Q: The target is a ChrR Cupin-like domain protein from Francisellaceae: MKINIKDIELETFKVGISKKLLARDDQRNFQIDFIRLEPKVKLSKHMHPDVEWVYVMKGSMSDERGEFVSGDFFINPINSIHSVISGPNGCDILCCWCGEIKDC

The starting design is a 94-residue minibinder: QDLSHVNLKGKSPQELINFFVEAYRQSLIRNGVPEKERQKLLGLMAKLLEILSKVDEVDAEAMERFADENGIPEEHRFFFMIFGQFFVIIKNDQ

Where do the two meet?

A: Mostly along the target's strands. The binder's first strand and flanking loops form backbone hydrogen bonds with target Gly71, Phe73 and Ile75. Its fourth helix covers a largely hydrophobic surface that includes target Phe30, Ile32, Trp53, Tyr55 and Leu94, with Asp25 and Arg28 at one edge. All structures and binding effects here are computed, and none of these binders has been made or measured.

Q: What does N7L do in the binder's first strand?

A: Predicted binding stays about the same. Asn7 hydrogen-bonds to target Asp72 and the backbone of Ser70, while leucine keeps only the contact with Gly71. Those bonds appear dispensable, and the start remains the best design so far.

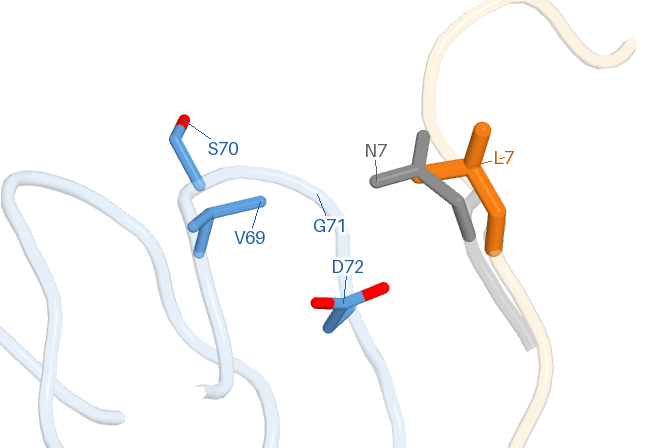
N7L beside target Val69, Ser70, Gly71 and Asp72, with the old side chain gray, the new one orange and target residues blue. Only one of the repeated predictions is pictured each time, with dashes for its possible hydrogen bonds; the text counts only contacts that most of the models share.

Q: And K9S, in the loop after that strand?

A: It also has little predicted effect, and is not kept. Binder Lys9 rests against target Ser70 and hydrogen-bonds to it, whereas the shorter serine only grazes Ser70 and Gly71.

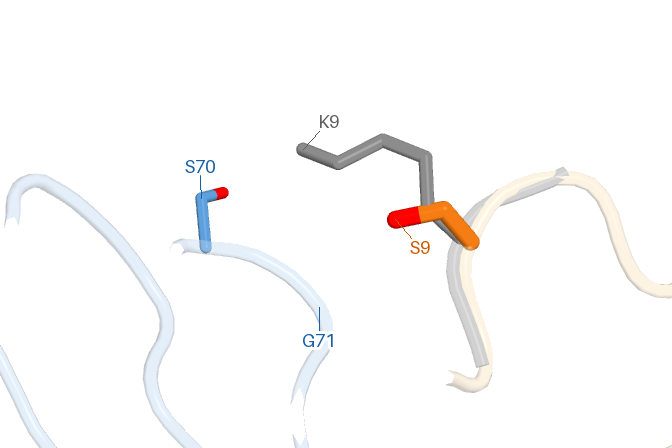
K9S with target Ser70 and Gly71.

Q: What about F78A, in the fourth helix?

A: This mutation is predicted to boost binding. Binder Phe78 lies against target Arg28 and Phe30, and alanine retains only the Arg28 contact. Binder Glu64 gains a salt bridge to Arg28, although like charges also approach: Glu64 nears target Asp25, and binder Arg77 nears Arg28. The ring may have crowded this charged edge. The mutant becomes the best design so far.

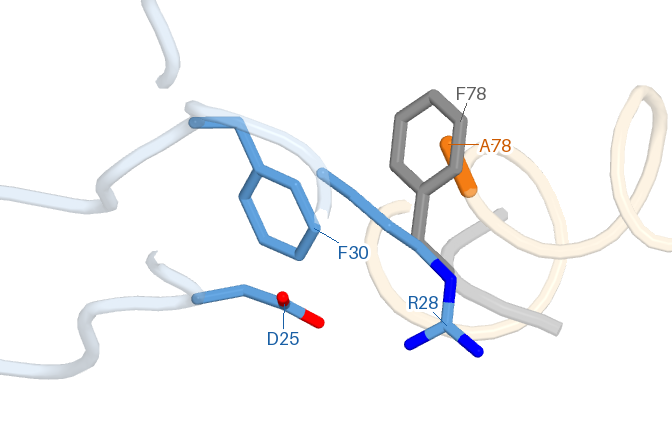
F78A with target Asp25, Arg28 and Phe30.

Q: With Ala78 in place, how does H5R fare in the first strand?

A: No real change in binding is predicted, so histidine stays. Arginine turns a hydrogen bond with target Asp72 into a salt bridge, still touches Phe68 and adds a hydrogen bond to the Glu67 backbone. The cost of ordering and desolvating a flexible, charged side chain may offset those gains.

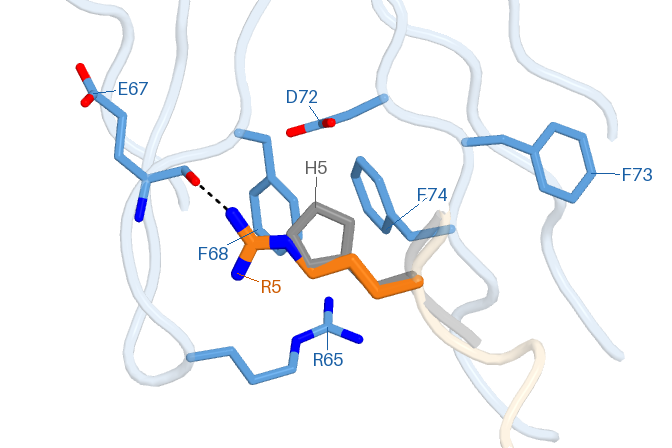
H5R with target Glu67, Phe68, Asp72 and their neighbors.

Q: What happens with F79V, in the fourth helix?

A: Binding is expected to hold level. Binder Phe79 touches target Trp53, while valine finds no lasting partner, which suggests this aromatic contact contributes little. The mutation is not carried forward.

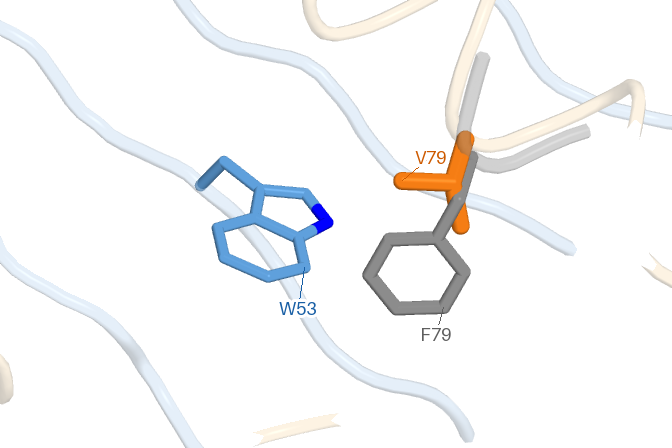
F79V with target Trp53.

Q: Back in the binder's loop, what does K9R do?

A: It leaves predicted binding essentially unchanged. Arginine preserves the hydrogen bond to target Ser70, adds one to Tyr55 and leans on Gly71. The extra contacts bring no evident advantage, so Lys9 stays.

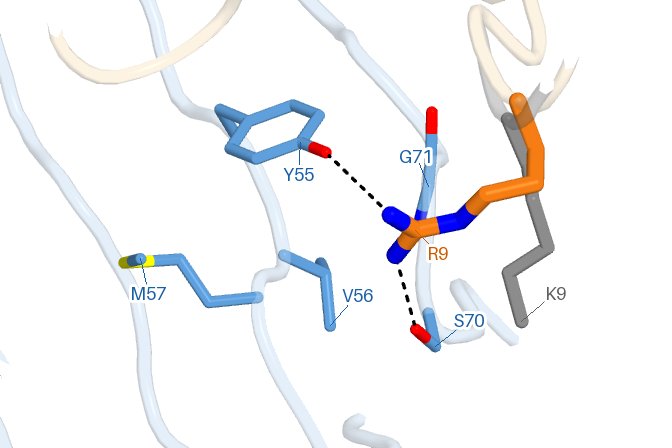
K9R with target Tyr55, Val56, Met57, Ser70 and Gly71.

Q: And I89V, toward the end of the fourth helix?

A: The prediction is a near tie with the best design so far. Binder Ile89 contacts target Leu94, and valine, though smaller, meets Ile3 and Met57 as well. Meanwhile binder Phe86 gains target Tyr55 and loses Ile32. The packing seems redistributed without being improved, and isoleucine is retained.

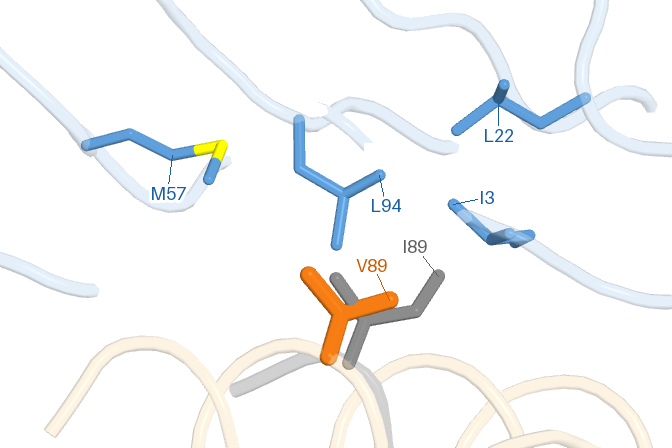
I89V with target Ile3, Leu22, Met57 and Leu94.

Q: How about A23L, in the binder's first helix?

A: Leucine there is predicted to boost binding. Ala23 has no consistent contact with the target, but the longer side chain reaches target Trp53 and Phe73. Covering those rings with a nonpolar group plausibly helps. The binder also shifts its pose, bringing its Arg30 against target Val51 and losing the Glu64 salt bridge, so the benefit may not be purely local. Leu23 joins Ala78 in the best design so far.

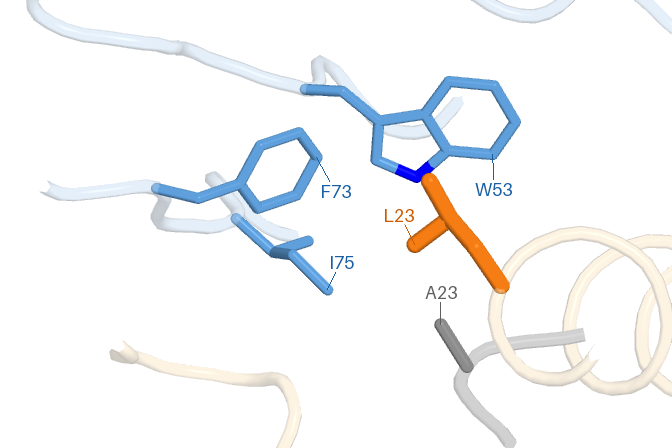
A23L with target Trp53, Phe73 and Ile75.

Q: On that background, what does V6K do in the first strand?

A: It makes little difference to predicted binding and is set aside. Valine and lysine form the same backbone hydrogen bond with target Phe73. An interaction made through the main chain can often survive a very different side chain.

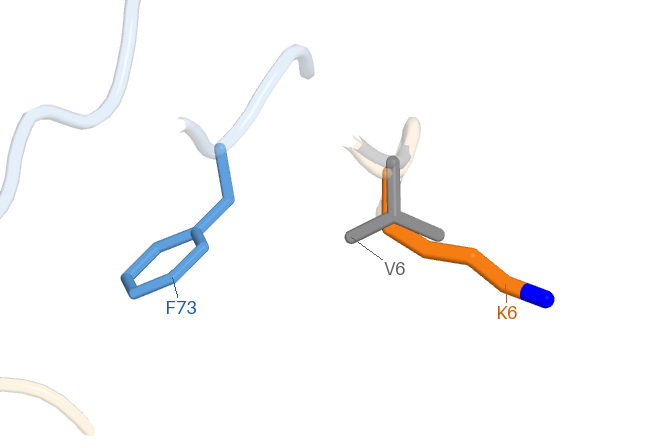
V6K with target Phe73.

Q: What about I82V, in the middle of the fourth helix?

A: Modelled binding is about the same. Binder Ile82 touches target Arg24, Asp25, Phe30 and Ile32 in this design. Valine keeps Phe30 and otherwise meets Trp53, Cys96 and Cys98, while binder Leu23 loses Trp53. One set of contacts appears to substitute for another, and Ile82 stays.

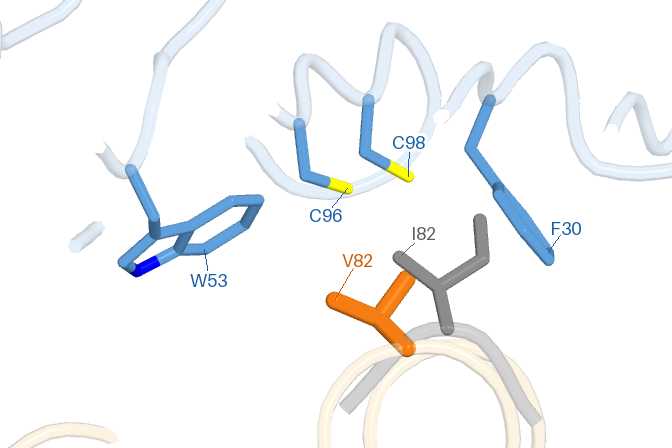
I82V with target Phe30, Trp53, Cys96 and Cys98, the old binder superimposed on the new pose.

Q: And F79Y, in the same helix?

A: It is predicted neither to boost nor to diminish binding appreciably. In the best design so far, binder Phe79 sits against target Phe30 and Ile101, whereas tyrosine contacts Trp53. Together with the valine mutant, this suggests a tolerant position. Phenylalanine is retained.

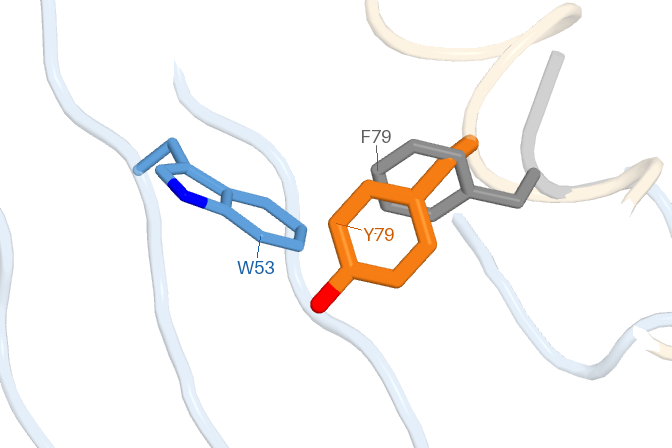
F79Y with target Trp53, the old binder superimposed on the new pose.

Q: What does Q85I do, further along that helix?

A: A boost in binding is predicted. Binder Gln85 touches target Ile3, and isoleucine contacts both Ile3 and Ile32, nonpolar partners that probably suit it better than they suit an amide. A binder loop also engages the target's N-terminus, with Glu57 hydrogen-bonding to target Asn4 and Val58 pairing with the Ile3 backbone. Some contacts go, including that of binder Leu23 with Trp53. This mutant is now the best design so far.

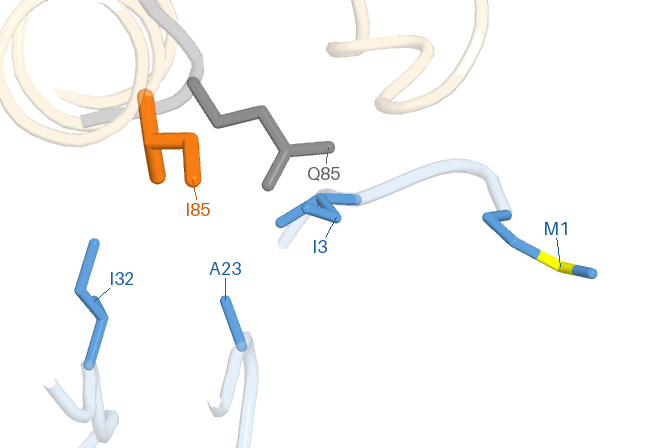
Q85I with target Met1, Ile3, Ala23 and Ile32.

Q: With Ile85 included, how does N7Y fare in the first strand?

A: Predicted binding holds steady. Tyrosine lies against target Gly71 and Asp72 but lacks asparagine's hydrogen bonds. As with leucine, their loss has no apparent cost, and with nothing gained, binder Asn7 stays.

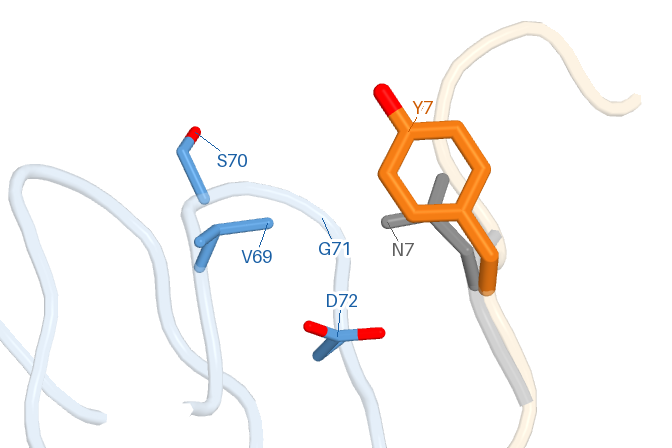
N7Y with target Val69, Ser70, Gly71 and Asp72.

Q: What about I90W, near the end of the fourth helix?

A: It is predicted to diminish binding sharply, and is dropped. Both side chains contact target Tyr55. Elsewhere, binder Phe86 gains Tyr55, while binder Lys9 and Glu57 lose their packing against target Ser70 and Lys2, respectively. These changes hardly explain so large an effect. Possibly the bulky indole fits poorly and strains the packing around it.

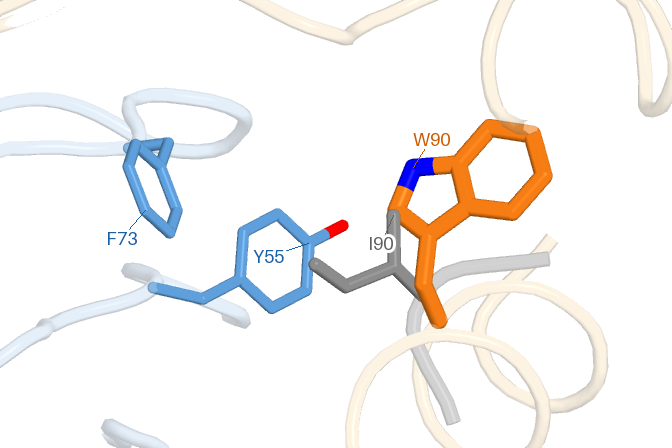
I90W with target Tyr55 and Phe73.

Q: And K9F, in the loop after the first strand?

A: The mutant is about level in predicted binding and is not kept. Phenylalanine gives up lysine's interactions with target Ser70 and only brushes Gly71. Serine, arginine and phenylalanine all match lysine here, so this side chain seems to matter little.

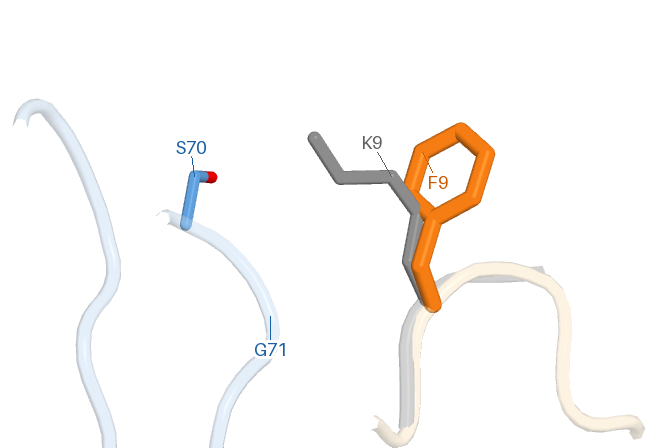
K9F with target Ser70 and Gly71.

Q: What does F83H do in the fourth helix?

A: Expected binding barely moves, so phenylalanine stays. Either ring rests against target Trp53. With histidine, binder Phe20 and Leu23 also reach Trp53 as binder Phe79 leaves it, so neighbors may compensate for the smaller, more polar ring.

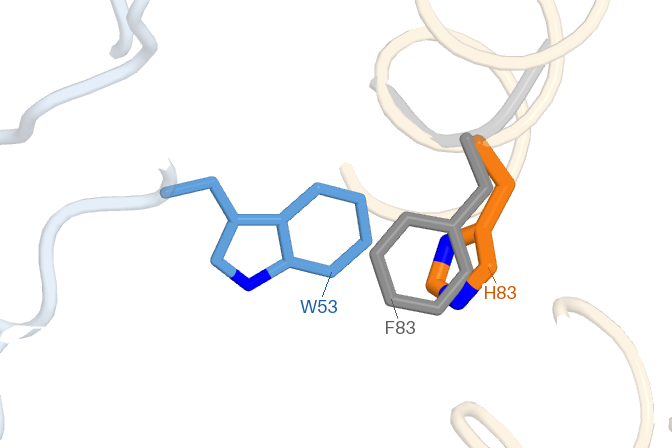
F83H with target Trp53.

Q: Which design is best overall?

A: The one combining F78A, A23L and Q85I. Together they are predicted to boost binding greatly over the start, and the interface is modelled with confidence. Its sequence is: QDLSHVNLKGKSPQELINFFVELYRQSLIRNGVPEKERQKLLGLMAKLLEILSKVDEVDAEAMERFADENGIPEEHRAFFMIFGIFFVIIKNDQ

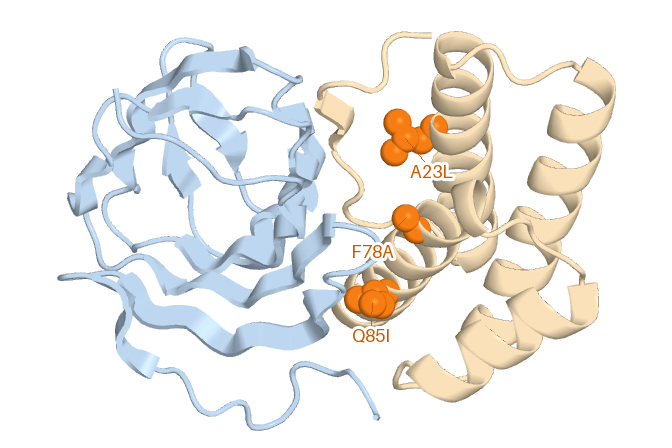
The whole final complex, with the target pale blue, the binder pale orange and the side chains changed by A23L, F78A and Q85I as orange spheres.

Q: So what does this target want from a binder?

A: The predictions favor backbone pairing alongside a well-fitted hydrophobic face. Binder Ser4, Val6 and Leu8 pair with target Ile75, Phe73 and Gly71, while binder Val58 and Ala60 pair with the target's N-terminus. In the fourth helix, Ile82 and Phe86 cover the patch around target Trp53 and Cys96, and Asp93 hydrogen-bonds to target Tyr55, though no mutant probes Phe86 or Asp93.

The favored binder side chains are a small one at 78, beside target Arg28, a longer aliphatic one at 23, reaching Phe73, and a branched nonpolar one at 85, against Ile3 and Ile32. At binder position 90, the predictions favor keeping isoleucine and avoiding tryptophan. Positions 79, 82, 83 and 89 tolerate the substitutions described, as do 6 and 7, and extra polar contacts from 5 or 9 offer no clear gain in predicted binding.